The starting design is an 81-residue minibinder that sits against a mostly loop-built surface of a DUF4352 domain-containing protein from Streptococcus cristatus. All structures and binding effects described here are computed predictions, with no laboratory measurement behind them.

Target sequence: MKKFLFFSGIVLASFLLASCKDSYSEKSETTIEIRNSSHDKKQSTPSKIGDSYIFTENDITARSHGGVGLKATINSAEIKEIKNVNQEVVKAVVFQWTAENTTDHYIDLVGFTIIDGAGNPARSTFSEGISTFPVDGIGPGMKVNITEVYQVENDSKPYTIMYEDHSWTVE

Starting binder sequence: MKEQLENVKKVLEILEQIPGVISSSESIKIYKDFKLLKAEKGDEKALADLKEFTAKIMKRGKDKIEEAGFSYEELKELLNS

Modelled complex:
């Protein structure tokens, strides 16, 4: 198996010295661990409302859920009063988004995480006449428009709308 | 209407036993519980909504339903009876 693997001489900057011996200290996973097993956590830059994002293999959470190749666009978001599942009038983030499956296979959709300006999470709810029929996945090449409603405790902006590894800011 | 609701509940119970057929997302659970509650109180539109919801889940999960040893056509007939 010409699977040259994980050992392939990745650079050890502080050890270029290796200059000399690199012999058997070649890239053990251990050596790599000391320097790189850490750390380089790449965070995607938050999008603005209206922006699209396409999940890639670098989006580790989306990848673990089979979401690579999903294109998500949050088209609008507003805070207003709605009737929740208990028929109570509550304050909510109401946002419309488009899920587009750019792949040749089915993509399951997951829930959003929404955080208010004070750091508190919002709670998913349903509002008749506002919320669309729930969509738990989309077939190859399909595109669906969805309106979601998340109940909030206050009107503390900015809100962060998170899906997997990516977020949008609602000013 | 009670018989139709009971049939929908039986189908949903079976689907819940099959891994990966019903999404575990919070929004799906909230919708299902909400429509089920209203249908139990006699809301005919909520029953129709719940049947449509269940039919969509079954259609998407047909392969998994069959792999688990259930008949998609029998469940579909039960849902519509």
């Amino acid at each position: 198996m010409k699977k040259f693997l994980f050992f392939s001489g990745i650079v050890l900057a502080s050890f270029l010295l290796a200059s000399c011996k690199d012999s058997y200290s070649e890239k053990s996973e251990t050596t790599i661990e000391i320097r790189n097993s850490s750390h380089d956590k790449k965070q995607s830059t938050p999008s603005k409302i209206g922006d699209s994002y396409i999940f890639t293999e670098n989006d580790i959470t989306a990848r673990s859920h089979g979401g690579v190749g999903l294109k998500a666009t949050i088209n609008s978001a507003e805070i207003k009063e709605i009737k929740n599942v208990n028929q109570e009038v509550v304050k909510a983030v109401v946002f419309q988004w488009t899920a587009e499956n750019t792949t040749d296979h089915y993509i399951d959709l997951v829930g959003f995480t929404i955080i208010d300006g004070a750091g508190n999470p919002a709670r998913s709810t349903f509002s008749e006449g506002i919320s669309t029929f729930p969509v738990d996945g989309i077939g190859p090449g399909m595109k669906v428009n969805i309106t979601e409603v998340y109940q909030v405790e206050n009107d503390s902006k900015p809100y962060t709308i998170m899906y997997e590894d990516h977020s949008w800011t609602v000013e | 209407m009670k018989e139709q609701l009971e049939n929908v509940k039986k189908v949903l119970e079976i689907l819940e036993q099959i891994p990966g057929v019903i999404s575990s997302s919070e929004s799906i659970k909230i919708y299902k519980d909400f429509k089920l509650l209203k249908a139990e109180k006699g809301d005919e539109k909520a029953l129709a909504d719940l049947k449509e919801f269940t039919a969509k889940i079954m259609k998407r999960g047909k392969d998994k339903i069959e792999e688990a040893g259930f008949s998609y056509e029998e469940l579909k007939e039960l849902l519509n009876s």

The binder meets the target mainly through its second and third helices. Its Tyr31, Glu52, Phe53 and Lys56 gather around the target's Phe133, while Ile28, Ile30 and Phe34 extend the contact along helix 2. Lys35 and Lys38 form salt bridges with the target's Glu128, and Arg60 forms one with its Asp136. Below, every residue numbered 85 or higher belongs to the target. Each mutant is built on, and compared with, the running best, initially the starting design.

The mutant I30Y/Y31A is computed to be unfavorable. On helix 2, Ile30 rests against the target's Ser124 and Thr125, and Tyr31 against Phe126, Phe133 and Pro134. The mutant cannot be placed reliably on the target. Removing a ring from that aromatic patch could be responsible, as could crowding at position 30.

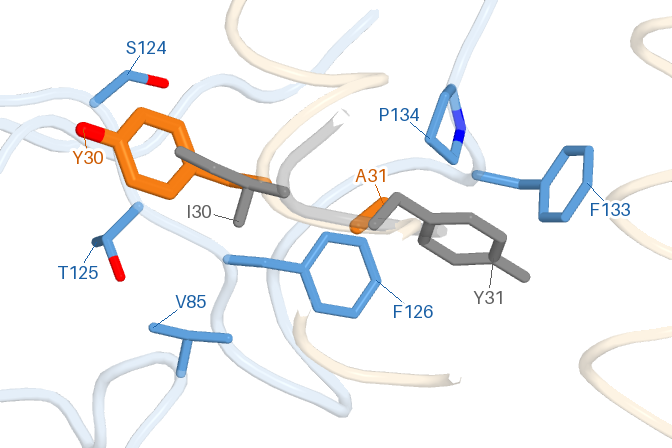
I30Y/Y31A near the target's Ser124, Thr125, Phe126, Phe133 and Pro134, with old side chains in gray, new ones in orange and target residues in blue. Here and below, any dashes link polar atoms that lie close in one sampled model; some don't hold up in repeat predictions, and the text doesn't count them.

F34V/R60F also computes as unfavorable, and its position on the target is uncertain. Valine has less reach than Phe34, which spans the target's Val85, Phe126 and Glu128. On helix 3, phenylalanine can supply neither the hydrogen bond from Arg60 to Tyr106 nor the salt bridge to Asp136. Either loss may matter.

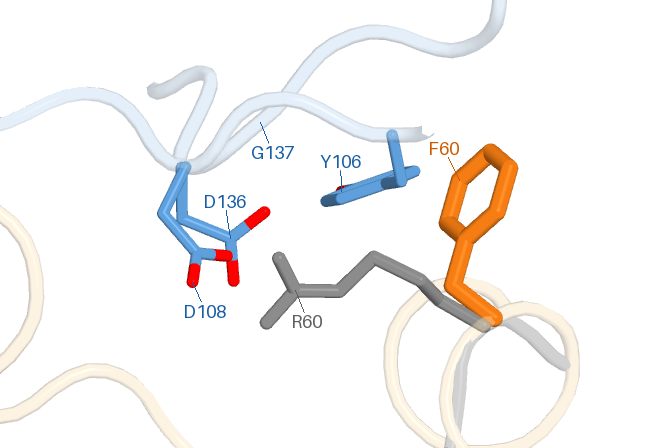
R60F, laid onto the earlier design's pose, beside the target's Tyr106, Asp108 and Asp136.

For F53M/R60N, both on helix 3, the computed effect is unfavorable. Phe53 lies against the target's Phe133 and Pro134, where a flat ring plausibly fits better than flexible methionine, and asparagine lacks the length and charge of Arg60. No dependable complex emerges to show what the replacements do.

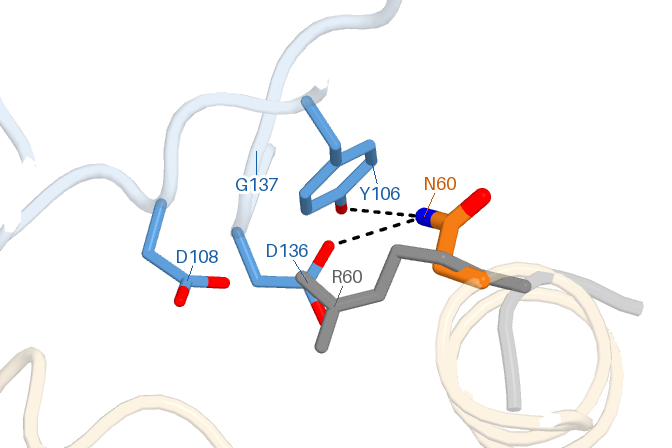
R60N with the target's Tyr106, Asp108 and Asp136.

Pairing two helix 2 mutations as I28V/F34M is computed to be unfavorable. Ile28 touches the target's Pro134 and Asp136, and Phe34 adjoins the ring of Phe126. Both replacements remain hydrophobic, yet the binding mode becomes unclear, which suggests that size or shape matters at one or both sites.

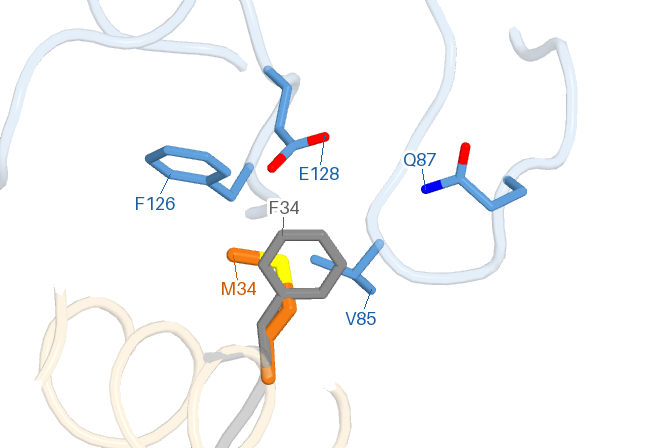
F34M, superimposed on the earlier pose, near the target's Val85, Phe126 and Glu128.

S23T/D49E gives an unfavorable prediction. Ser23, in a binder loop, contacts the target's Asp136, while Asp49 on helix 3 only grazes Phe133. Each mutation adds a single carbon, and these modest contacts do not explain why the mutant has no trustworthy placement.

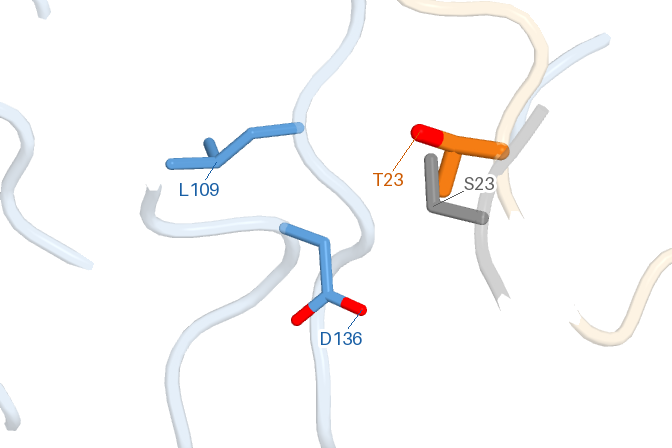
S23T beside the target's Leu109 and Asp136.

E52P/F53I is computed to be unfavorable. Both original residues press against the target's Phe133, and the mutant's contacts cannot be assigned. Proline may disturb helix 3, since it cannot donate a backbone hydrogen bond, and branched isoleucine may cover Phe133 and Pro134 less well than a ring.

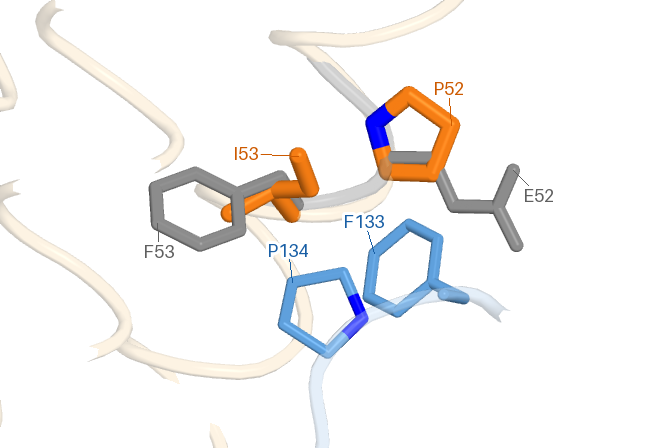
E52P/F53I, laid onto the earlier pose, with the target's Phe133 and Pro134.

The single mutation R60K comes out unfavorable in the computation, with no well-defined complex. Lysine retains the positive charge but gives up the broad guanidinium group with which Arg60 can engage the target's Tyr106 and Asp136 together. In the starting design, charge alone seems insufficient here.

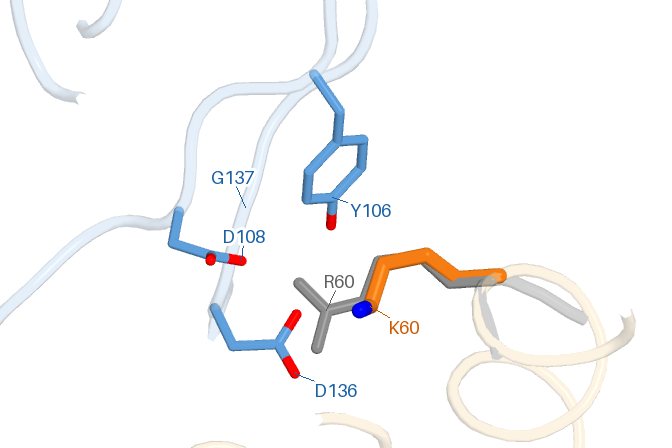
R60K, superimposed on the earlier pose, near the target's Tyr106, Asp108 and Asp136.

The prediction for E52M/R60N is unfavorable. Methionine could in principle lie along the target's Phe133 as Glu52 does, but neutral asparagine cannot replace the salt bridge to Asp136. The mutant's placement is unreliable, and the two effects cannot be separated.

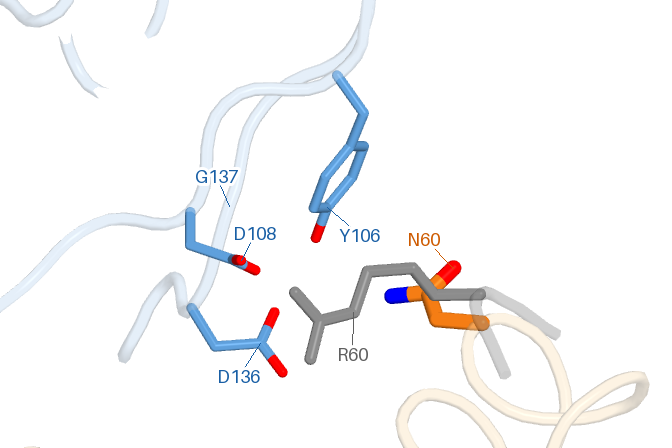
R60N among the target's Tyr106, Asp108, Asp136 and Gly137.

I28V/K38Y is computed to be unfavorable. It trims the side chain facing the target's Pro134 and Asp136 and removes one of the helix 2 charges paired with Glu128. Either could contribute, though the modelled complex is too uncertain to interpret.

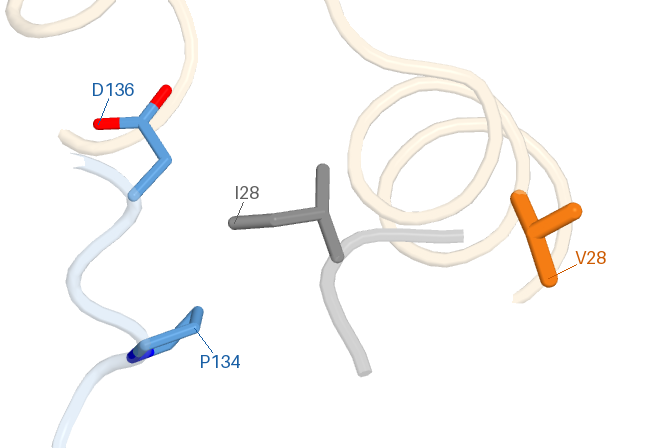
I28V, laid onto the earlier pose, beside the target's Pro134 and Asp136.

S25N is computed to be strongly favorable and becomes the running best. Ser25, in the loop before helix 2, has no consistent contact with the target. Asn25 rests against Val110 and hydrogen-bonds to its backbone, while the binder's Ser23 loses its contact with Asp136. The longer side chain and its amide apparently bridge a gap that serine cannot, anchoring the binder to another stretch of target loop.

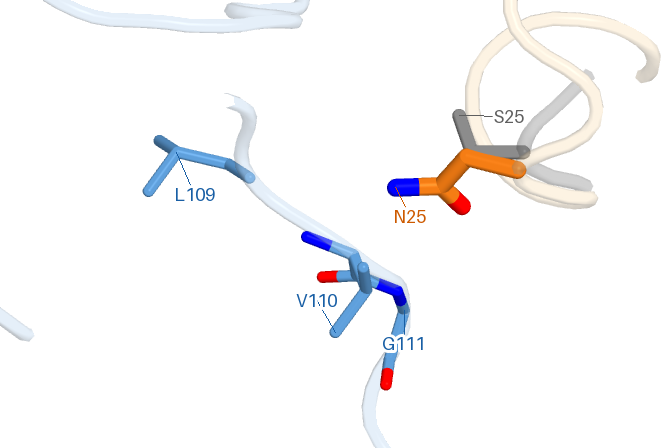
S25N with the target's Leu109, Val110 and Gly111.

Against this running best, N25R/Y31L computes as strongly unfavorable, leaving no credible binding mode. A long, charged arginine replaces the asparagine bonded to the target's Val110, and leucine replaces the ring that meets Phe126, Phe133 and Pro134. Both interactions may suffer.

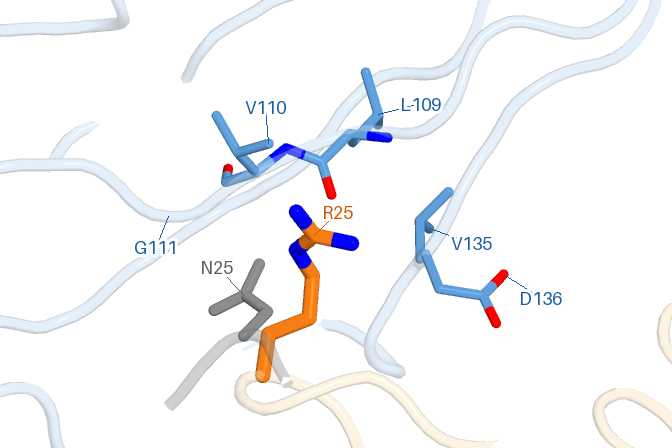
N25R, superimposed on the earlier pose, near the target's Leu109, Val110, Gly111 and Val135.

Y31V/R60I is likewise computed to be strongly unfavorable. In the running best, Arg60 pairs with the target's Asp108 as well as Asp136 and still bonds to Tyr106. Isoleucine offers those acids no partner, and valine is probably too small to stand in for Tyr31. The new contacts cannot be determined.

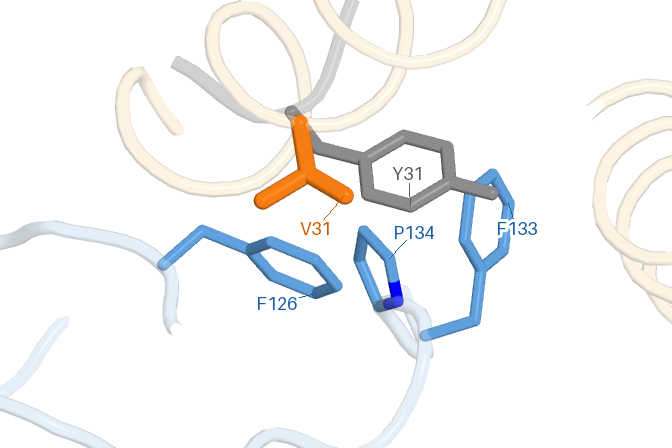
Y31V beside the target's Phe126, Phe133 and Pro134.

On its own, F53Y has an unfavorable computed effect. Whereas Phe53 sits on the target's Phe133 and Pro134, Tyr53 keeps no consistent contact, and the binder shifts. The only addition is a hydroxyl, so this nonpolar site probably lacks either room or a hydrogen-bond partner for it.

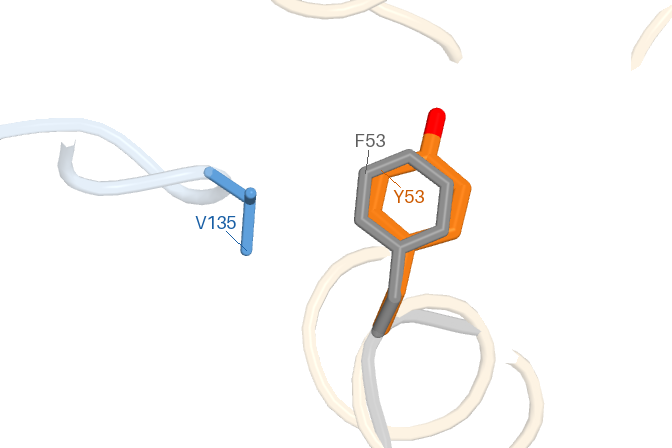
F53Y near the target's Val135, with the old binder laid onto the new pose.

N25Q/K38A is computed to be strongly unfavorable. Gln25 exchanges the hydrogen bond to the target's Val110 backbone for bonds to the backbones of Leu109 and Val135, and lies along Leu109, Val110 and Gly111. Ala38 loses the salt bridge to Glu128, and Phe34 also loses touch with that residue. Meanwhile the binder's Ser23 picks up Asp136 and its Glu26 picks up Ser124. The added contacts evidently do not compensate, and the cost may lie in the more flexible glutamine, the losses around Glu128, or both.

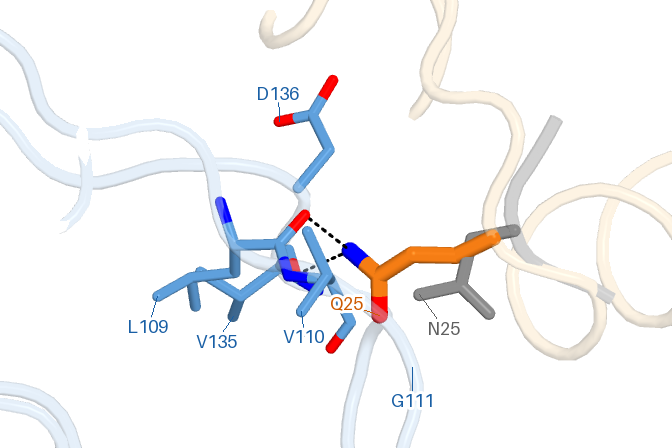
N25Q with the target's Leu109, Val110, Gly111 and Val135.

For I30V/R60K the computed effect is favorable, and both mutations join S25N in the running best. Val30 preserves the contacts with the target's Ser124 and Thr125, and the binder's Glu26 now reaches Ser124. Lys60 loses the hydrogen bond to Tyr106 but still leans on it and pairs with Asp108 and Asp136. Since R60K alone is predicted to be unfavorable in the starting design, the gain may come from Val30, or lysine may suit this site only once Asn25 or Val30 is present.

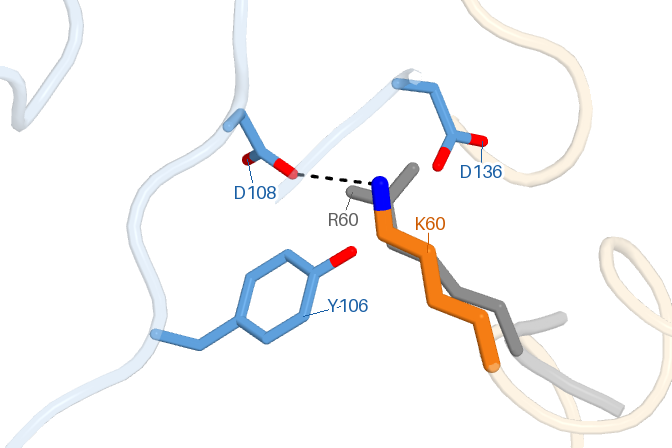
R60K beside the target's Tyr106, Asp108 and Asp136.

F34I/F53L yields a strongly unfavorable prediction. Ile34 keeps the target's Val85 and Phe126 but trades Glu128 for Thr125, and Leu53 holds Phe133 without Pro134. The binder shifts, so that Asn25 bonds to the Leu109 backbone, Lys35 meets Phe126, and Asp49 approaches the like-charged Glu128. The smaller aliphatic side chains may let the helices settle into a poorer fit, with charge repulsion adding to the cost.

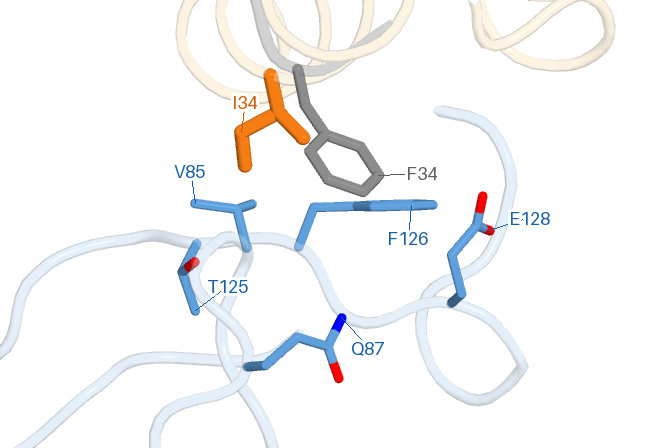
F34I among the target's Val85, Thr125, Phe126 and Glu128.

F34H/K38L is computed to be favorable, and both mutations are kept. His34 maintains the packing against the target's Val85 and Phe126 and adds a hydrogen bond to Glu128. Leu38 gives up the salt bridge and only brushes that glutamate. A polar ring plausibly suits this border between hydrophobic and acidic surface and may take over part of the role of Lys38, although neither mutation is tested alone.

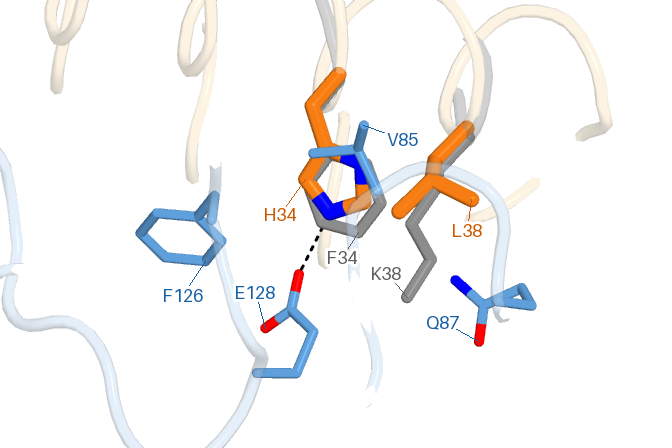
F34H/K38L with the target's Val85, Gln87, Phe126 and Glu128.

The best design overall carries S25N/I30V/F34H/K38L/R60K. It is computed to be far more favorable than the start, and its interface is predicted with confidence.

Final binder sequence: MKEQLENVKKVLEILEQIPGVISSNESIKVYKDHKLLLAEKGDEKALADLKEFTAKIMKKGKDKIEEAGFSYEELKELLNS

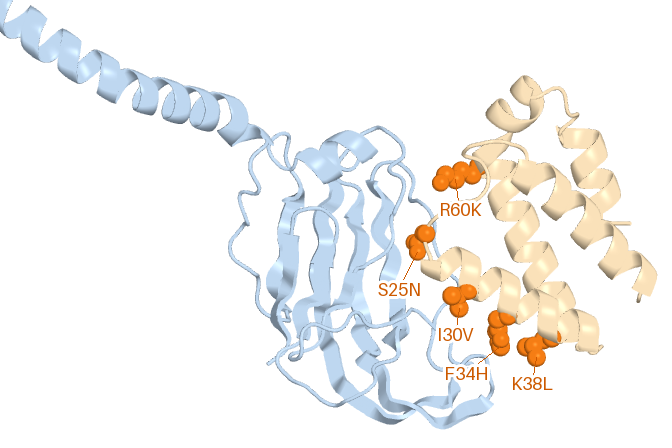
The whole final complex, with the target in pale blue, the binder in pale orange and side chains that differ from the start as orange spheres.

The predictions favor a binder that covers the target's Phe126, Phe133 and Pro134 with rings, Tyr31 and Phe53, supported by Ile28, Glu52 and Lys56. Position 34 does best with a ring too, and histidine, alongside Leu38, lets it bond to Glu128 while Lys35 supplies the salt bridge. A small hydrophobic valine suffices at position 30. Position 60 favors a long, positive side chain facing Asp108 and Asp136, with the choice of arginine or lysine apparently depending on the rest of the design.

Asparagine at position 25 gives the clearest predicted gain. In the final model, however, it rests on the target's Gly111 without the earlier bond to Val110, so reaching that loop may matter more than one particular bond. Nearby, the binder's unmutated Ser27 hydrogen-bonds to Ser124, Glu148 and Tyr150.

The predictions disfavor a hydroxyl on the ring at position 53. On the weaker evidence of paired mutations, they also argue against nonaromatic residues at 31, 34 and 53, a shorter side chain at 28, longer ones than asparagine at 25, proline within helix 3, and an uncharged residue at 60.